# Antibody mutations against a DUF4164 family protein

The binder, an antibody Fv, covers a helical surface on a DUF4164 family protein from the Rhizobium/Agrobacterium group. Aspartates and glutamates dominate this patch, with alanines between them. Every structure and effect here is computed, and none is measured.

Target: MADEDKDLLDALVRKRVSLVSTVSALTAKALKLAQAISGVDMDILRLELEISRNAPSTQLVQELHESQENAARMRAAHDDCLEEIAAAEEEVADVDRQIAVARQD

Starting design: VH: QVQLQESGPGLVKPSETLSLTCTVSGSSLSRLGVHWVRQPPGKGLEGLGVIWGSGITRYNSALMSRVTISKDNSKSQVSLKMSSLTAADTAVYYCARLRRRSSDSVWGQGTTVTVSS VL: DIQMTQSPSSLSASLGDRVTISCSASQGVNNYLNWYQQKPDGTVKLLIYYASNRYSGVPSRFSGSGSGTDYTLTISSLQPEDIATYYCQQTNSYPYTFGGGTKLEIK

Backbone model:
């Protein structure tokens, strides 16, 4: 009985450590994506200003389109990270509830 | 463009284990989450669970004792296993990319599973 | 779990009618609310994401609105191809849960 409770608590604590590590890694990835998106957004603004101030060329329009597609891909990846972070944080909360129950019993 | 396709047996017996596969193309499984959703005949949609890019799984609490979702990133495959089948598990089973906020949600075409003797 | 209540469960309307479908959540979902169309052949497609954003290629007659617990899908002028069952889904927190569906038929 006591060994089974200790084994359960030990497993829950190990799971919690793994989840927190995953949250940390995903948060770092989300930050890198946000920085990359900011850079591409600045490129888009520059291209839009060049087109508005000058006669548009096929090259400038193509560069703008490619940059816009790149930003869209990065935003989707950033949203993936945020969704997974939310899921992992919910799982940490569930694990914390289970740890609290195991310690009361 | 991400595409998903379900495969597996159409007919299974009660008490057995259902094993379905979702094959994903157009993106890496290490980067995206895949959900399983079912629809019993004449009823609505019921989420079964999700596996995320990192391998974290979440399950519908009503079914979590019977459902396991796993993946093989190298094969681009997500597996659903559901044990202790009954006639109530007869449904169309979908795999889907369900997005919290973004517009790129995609559904597989669904596969019909009948649980019968 | 967040329960989603959808009304009406079925609806019959004439071509050109304005159709409104309601979705109510058991707690606030912060606009994390999607609308899906399921055609009679079982094909499911996204119509509206994040409460009010129309998915690419979705006709402008479809619109979503609402906040908090109460959300609405509106079809401004019903067309023959709109025969389908419509589902709301909250994505505020897992499990992502669906409304019971609204079966739309044309008179």
């Amino acid at each position: 009985m006591a060994d089974e409770d200790k084994d359960l608590l030990d497993a829950l604590v190990r799971k919690r450590v793994s989840l927190v590590s995953t949250v940390s890694a995903l948060t770092a990835k989300a930050l890198k994506l946000a920085q990359a998106i900011s850079g591409v957004d600045m490129d888009i603004l520059r291209l839009e200003l060049e087109i508005s101030r000058n006669a548009p060329s096929t090259q400038l329009v193509q560069e703008l389109h490619e940059s816009q597609e790149n930003a869209a891909r990065m935003r989707a990846a950033h949203d993936d990270c945020l969704e997974e972070i939310a899921a992992a944080e919910e799982e940490v909360a569930d694990v914390d509830r289970q740890i609290a129950v195991a310690r009361q019993d | 463009q991400v595409q998903l396709q379900e495969s597996g047996p159409g007919l299974v017996k009660p008490s057995e284990t259902l094993s379905l596969t979702c094959t994903v193309s157009g993106s890496s499984l290490s980067r995206l989450g895949v959900h399983w959703v079912r629809q019993p005949p004449g009823k609505g949609l019921e989420g079964l669970g999700v596996i995320w890019g990192s391998g974290i799984t979440r399950y519908n609490s009503a079914l979590m004792s019977r459902v396991t979702i796993s993946k093989d990133n190298s094969k681009s495959q997500v597996s659903l296993k559901m044990s202790s089948l009954t006639a109530a598990d007869t449904a169309v089973y979908y795999c889907a990319r369900l997005r919290r906020r973004s517009s790129d949600s995609v559904w597989g075409q669904g596969t019909t599973v009948t649980v019968s003797s | 779990d967040i329960q989603m209540t959808q009304s009406p469960s079925s609806l019959s309307a004439s071509l050109g009618d304005r159709v409104t479908i309601s979705c109510s959540a058991s707690q606030g979902v912060n606009n994390y609310l999607n609308w899906y169309q399921q055609k009679p052949d079982g094909t499911v497609k996204l119509l509206i994401y994040y409460a009010s954003n129309r998915y690419s290629g979705v006709p402008s007659r479809f619109s979503g609105s609402g906040s908090g617990t109460d959300y609405t899908l509106t079809i401004s002028s019903l067309q023959p191809e709109d025969i389908a069952t419509y589902y709301c889904q909250q994505t505020n927190s897992y499990p992502y849960t669906f409304g019971g569906g609204t079966k739309l038929e044309i008179k």

HC and LC mark the binder's heavy and light chains, and unprefixed residues belong to the target. Numbering is sequential along each chain. Each design is made from, and compared with, the baseline: the best design so far.

## HC I to K at position 56, HC S to N at position 102

HC I56 in CDR-H2 rests against L19 and A88, while HC S102 in CDR-H3 hydrogen-bonds to D79. The mutations are predicted to destabilize the complex greatly. No reliable binding arrangement emerges, but a charged lysine plausibly suits the nonpolar L19 and A88 poorly.

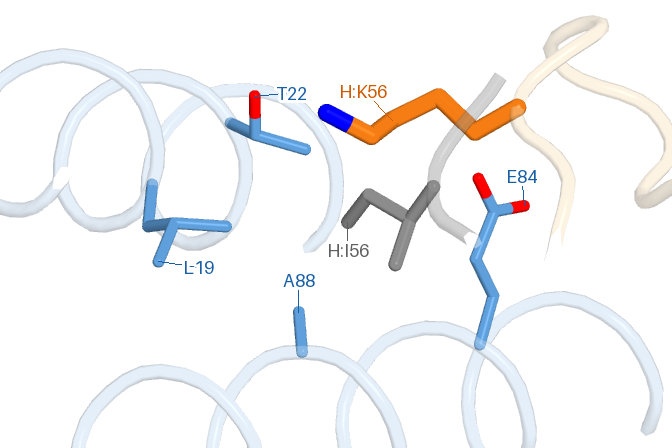
HC I to K at position 56 near L19, T22, E84 and A88, with the old side chain gray, the new one orange and target residues blue. Dashes in these pictures mark polar contacts in a single prediction; the text goes by what most predictions agree on, which may be fewer bonds.

## HC R to S at position 31, HC R to Y at position 58

HC R31 in CDR-H1 grazes D80, and HC R58 forms a salt bridge with E90. The predicted effect is negative. The serine only brushes the target, and the tyrosine lies against E91. Despite new contacts elsewhere, losing two positive charges and the bridge may be costly on this acidic surface.

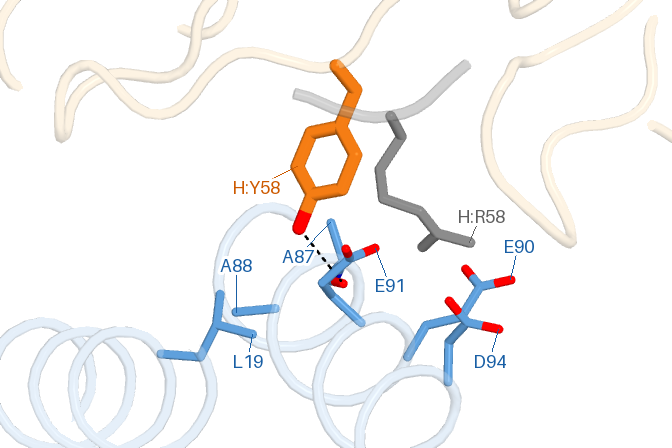
HC R to Y at position 58, with E90, E91 and D94.

## HC L to I at position 32, HC I to L at position 56

HC L32 has no persistent target contact, and HC I56 sits against L19 and A88. This design is more likely to bind, by the model, and becomes the baseline. HC L56 meets A87 and A88, while HC I32 skims D80. HC R31 gains a bridge to D80, and the HC G53 backbone bonds to E84. Either change in branching could help seat the loops.

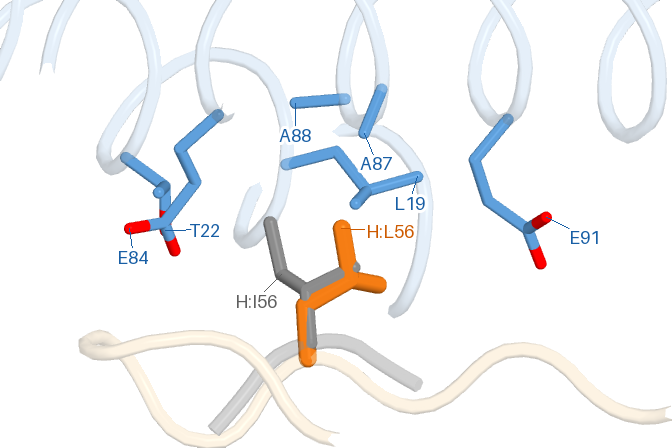
HC I to L at position 56, with L19, A87 and A88.

## HC S to N at position 102

In this baseline, HC S102 only brushes D79. The predicted effect is neutral, so serine stays. Asparagine lies against D79 and hydrogen-bonds to it, perhaps merely replacing a bond to water. This result points to HC K56 as the likelier problem in the first design.

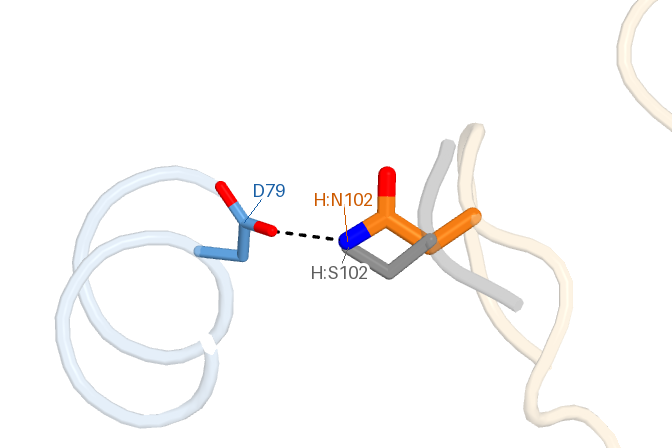
HC S to N at position 102, beside D79.

## HC R to K at position 31

HC R31 contacts A77 and bridges to D80. With lysine, predicted stability is essentially unchanged, and the baseline stands. The lysine makes no lasting contact, and the bridges from HC R97 to D80 and HC R99 to E83 disappear. A new hydrogen bond from LC Y96 to E83 may partly compensate.

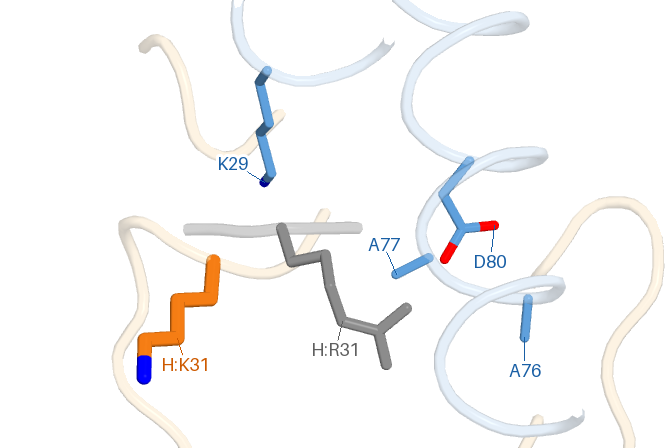
HC R to K at position 31, with K29, A77 and D80.

## HC R to V at position 99

HC R99 in CDR-H3 bridges to both D80 and E83. The mutation is predicted to destabilize the complex. Valine merely grazes D80, and HC R31 also loses its bridge, although HC R101 gains one to D79. A short, neutral side chain apparently cannot replace a cation spanning two carboxylates.

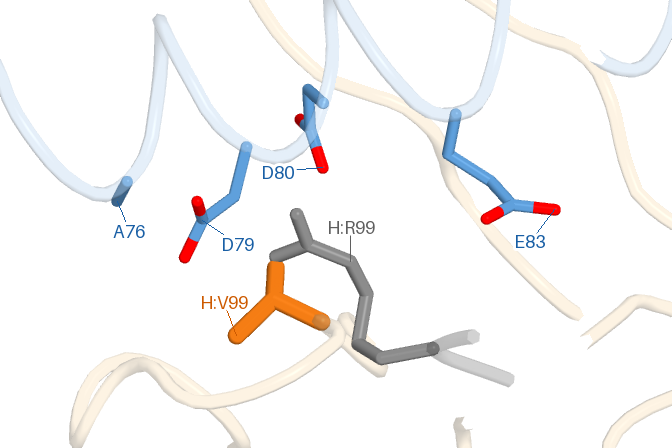
HC R to V at position 99, with D80 and E83.

## HC D to F at position 104

HC D104, near the end of CDR-H3, has only marginal contact with A76. By the model, this design is much less likely to bind. It yields no dependable complex to inspect. The aspartate may support the loop's shape, a role that target contacts would not reveal.

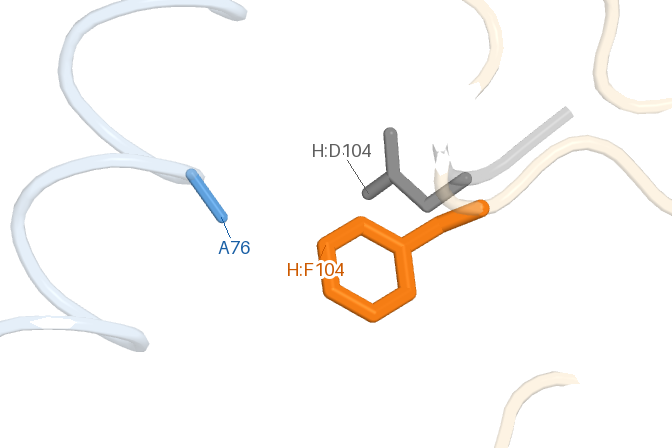
HC D to F at position 104, near A76.

## HC R to I at position 100, LC S to T at position 93

HC R100 lies against E83 and bonds to it through its own backbone, while LC S93 in CDR-L3 skims E90. The predicted effect is strongly negative. Both replacements keep those contacts, which leaves the drop unexplained. Lost charge or altered loop shape could contribute.

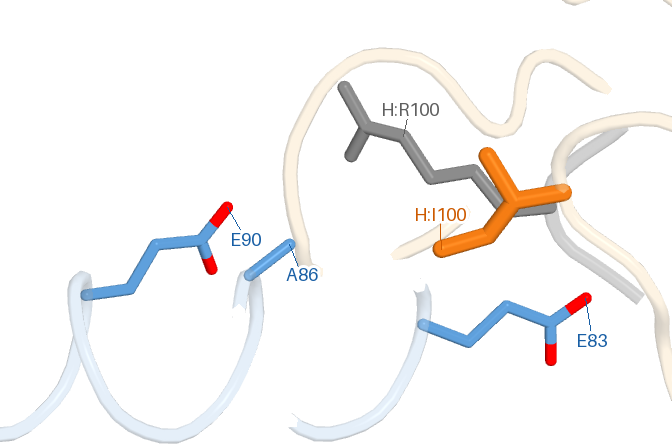
HC R to I at position 100, with E83, A86 and E90.

## HC R to Y at position 97, LC Y to W at position 94

HC R97 bridges to D80, and the LC Y94 backbone bonds to E90. The model finds binding about equally likely, and neither mutation is kept. HC Y97 rests on D80 and hydrogen-bonds to it, possibly standing in for the bridge. LC W94 only grazes E90.

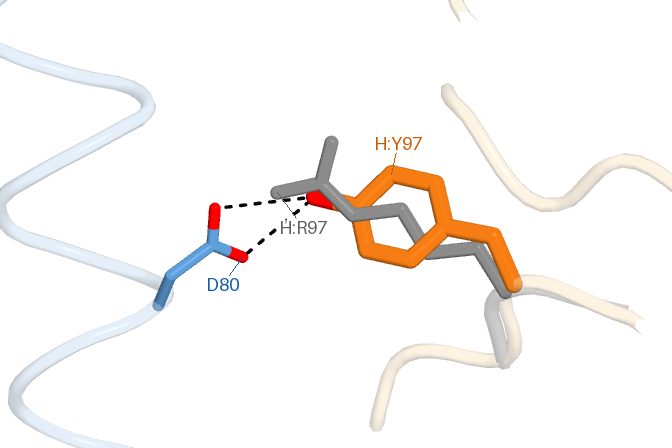
HC R to Y at position 97, beside D80.

## HC W to F at position 52

HC W52 in CDR-H2 covers E83, E84 and A87. The mutation is predicted to stabilize the complex and is carried forward. Phenylalanine retains E84 and A87, while HC R58 gains close contact with E90 and LC Y94 with A87. The smaller ring may let its neighbours settle onto the helix.

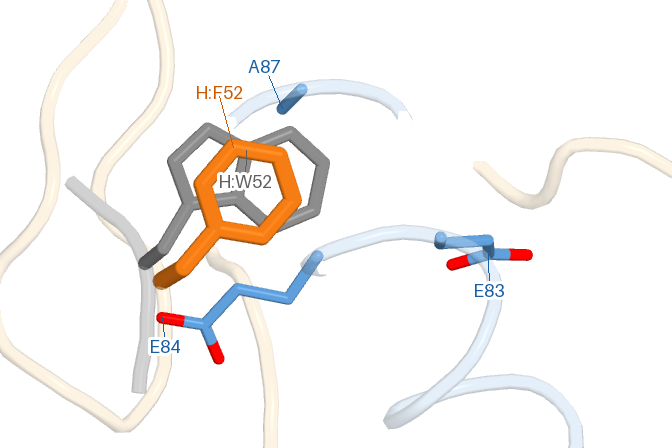
HC W to F at position 52, with E83, E84 and A87.

## HC S to N at position 54, HC L to S at position 98

HC S54 hydrogen-bonds to E84 through both backbone and side chain, whereas HC L98 just brushes E83. Together the mutations are predicted to destabilize the complex severely. HC N54 keeps only the backbone bond, HC S98 still brushes E83, and HC R99 loses its E83 bridge. The missing hydroxyl bond or a less supported CDR-H3 could be responsible.

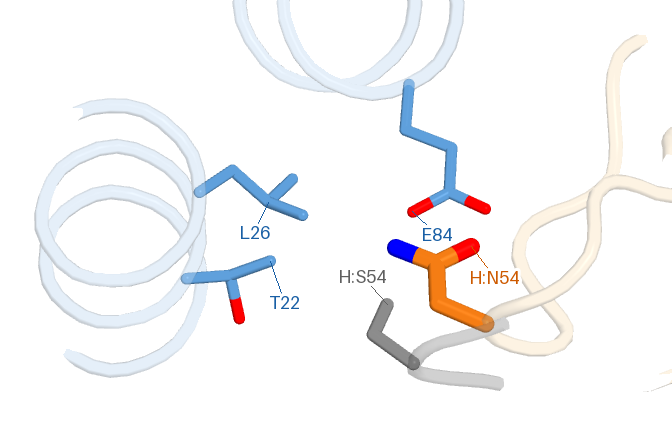
HC S to N at position 54, with T22, L26 and E84.

## HC S to R at position 102, LC Y to W at position 96

HC S102 skims D79, and LC Y96 skims E83. The predicted effect is positive, and both mutations enter the baseline. HC R102 stretches along R75, A76 and D79 and bridges to D79, while LC W96 remains marginal. The contacts suggest that arginine's reach and charge help, though its effect is not isolated.

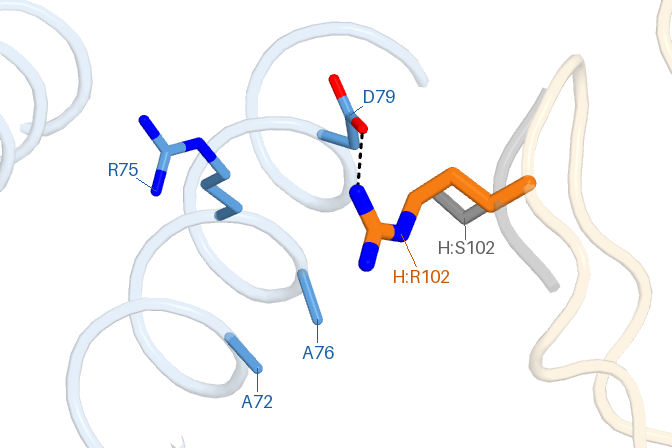
HC S to R at position 102, with A72, R75, A76 and D79.

## HC R to K at position 102, LC Y to R at position 94

HC R102 spans R75, A76 and D79. LC Y94 lies over A86, A87 and E90, with hydrogen bonds to E90 and the E83 backbone. Binding becomes far less likely, by the model. Lysine keeps the D79 bridge but leaves R75 and A76, and LC R94 only grazes A87 and E90. Added positive charge apparently cannot make up for lost packing.

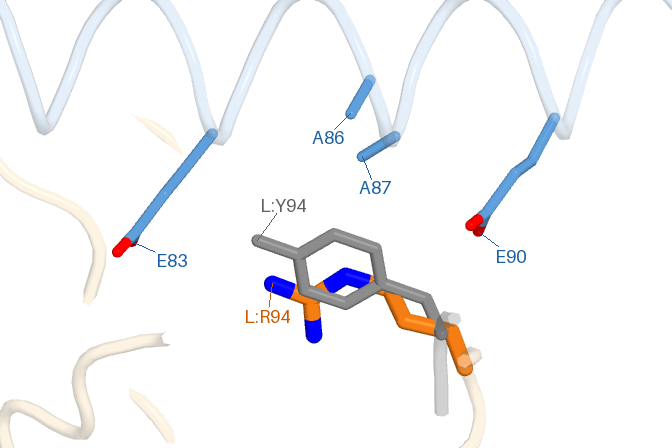
LC Y to R at position 94, with E83, A86, A87 and E90.

## HC R to G at position 102, HC D to Y at position 104

HC R102 bridges to D79, while HC D104 lightly touches A76. The predicted effect is large and negative. Neither replacement holds a target contact, and the binder shifts position. Losing the bridge may matter, as may putting another aromatic ring in place of HC D104.

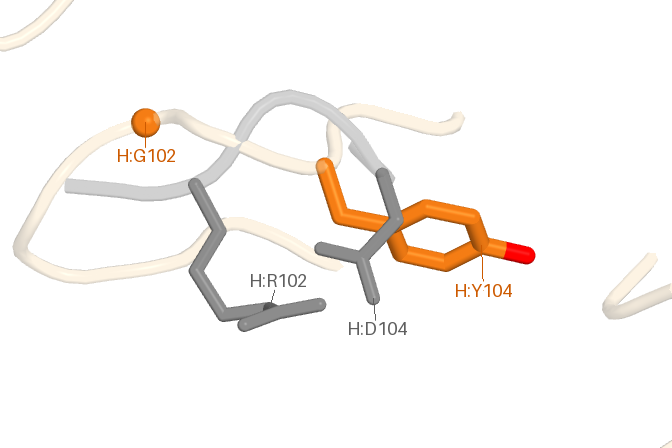
HC R to G at position 102 and HC D to Y at position 104, with the old binder overlaid on the new placement and no target residue near enough to draw.

## HC I to L at position 32, HC R to S at position 102

HC I32 grazes D80, and HC R102 contacts R75, A76 and D79. Restoring the starting residues is predicted to destabilize the complex. Leucine has no lasting contact, and serine only brushes D79. This fits a useful role for the arginine, although HC position 32 may contribute.

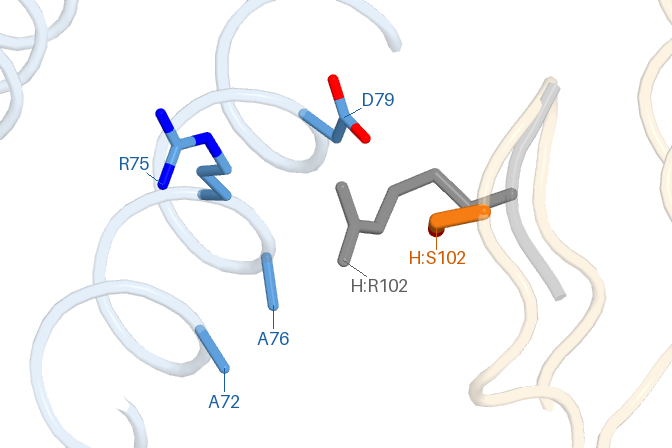
HC R to S at position 102, with R75, A76 and D79.

## HC R to L at position 31

HC R31 now only skims K29 and D80. The predicted effect is negligible, and arginine stays. Leucine makes the same faint contacts, suggesting that this position contributes little.

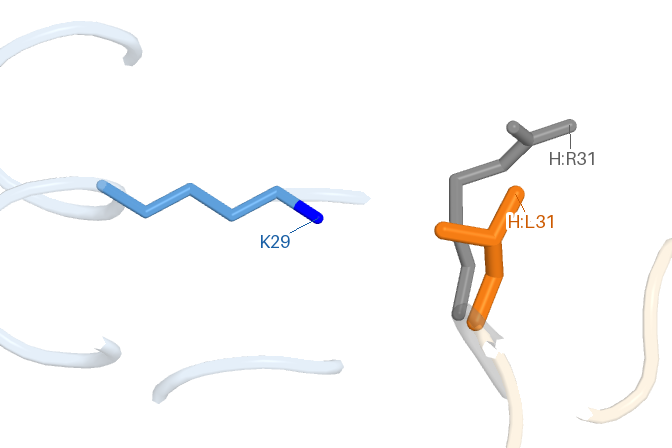
HC R to L at position 31, near K29.

## HC R to N at position 31, HC R to S at position 101

HC R31 brushes K29 and D80, and HC R101 has no persistent contact. Predicted stability stays about level, so the baseline holds. HC N31 hydrogen-bonds to K29 and HC S101 to D79. These gains may be offset as HC R102 loses packing against A76 and D79 and approaches the like-charged R75.

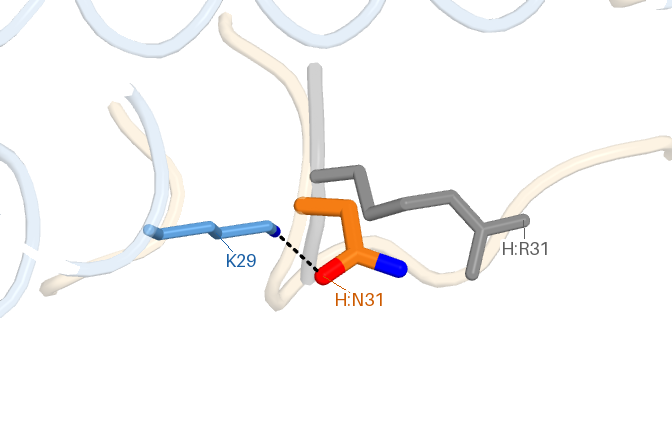
HC R to N at position 31, beside K29.

## Final design and target preferences

The best design carries HC I32, HC F52, HC L56, HC R102 and LC W96. By the model, it is far more likely to bind than the starting design, and its interface is predicted with confidence.

Final design: VH: QVQLQESGPGLVKPSETLSLTCTVSGSSLSRIGVHWVRQPPGKGLEGLGVIFGSGLTRYNSALMSRVTISKDNSKSQVSLKMSSLTAADTAVYYCARLRRRRSDSVWGQGTTVTVSS VL: DIQMTQSPSSLSASLGDRVTISCSASQGVNNYLNWYQQKPDGTVKLLIYYASNRYSGVPSRFSGSGSGTDYTLTISSLQPEDIATYYCQQTNSYPWTFGGGTKLEIK

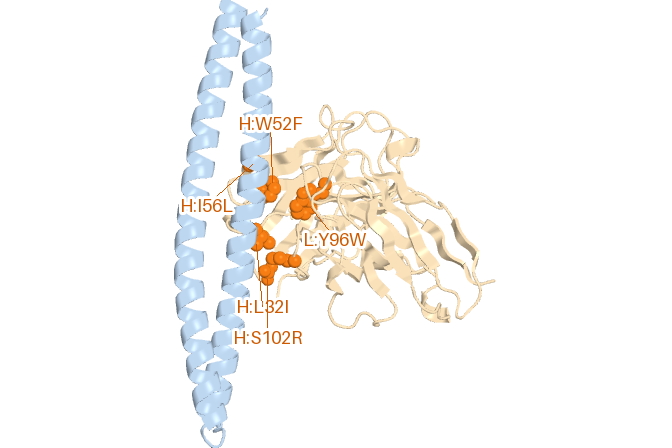
The final complex, with the target pale blue, the binder pale orange and side chains that differ from the start as orange spheres.

The predictions favor arginines that reach the target's carboxylates: HC R99 at D80 and E83, HC R102 at D79, and HC R58 at E90, E91 and D94. HC R97 also pairs with D80, though a design with tyrosine there fares similarly. Around A86 to A88, they favor nonpolar and aromatic packing from HC F52, HC L56 and LC Y94, with the small HC S54 bonding to E84. Of these residues, only HC F52 and HC R99 have support from single mutations.

HC position 31 tolerates varied side chains. The predictions argue against aromatic replacements for HC D104 and, less directly because the mutations come in pairs, against removing HC R100 or placing positive charge at HC position 56 or LC position 94.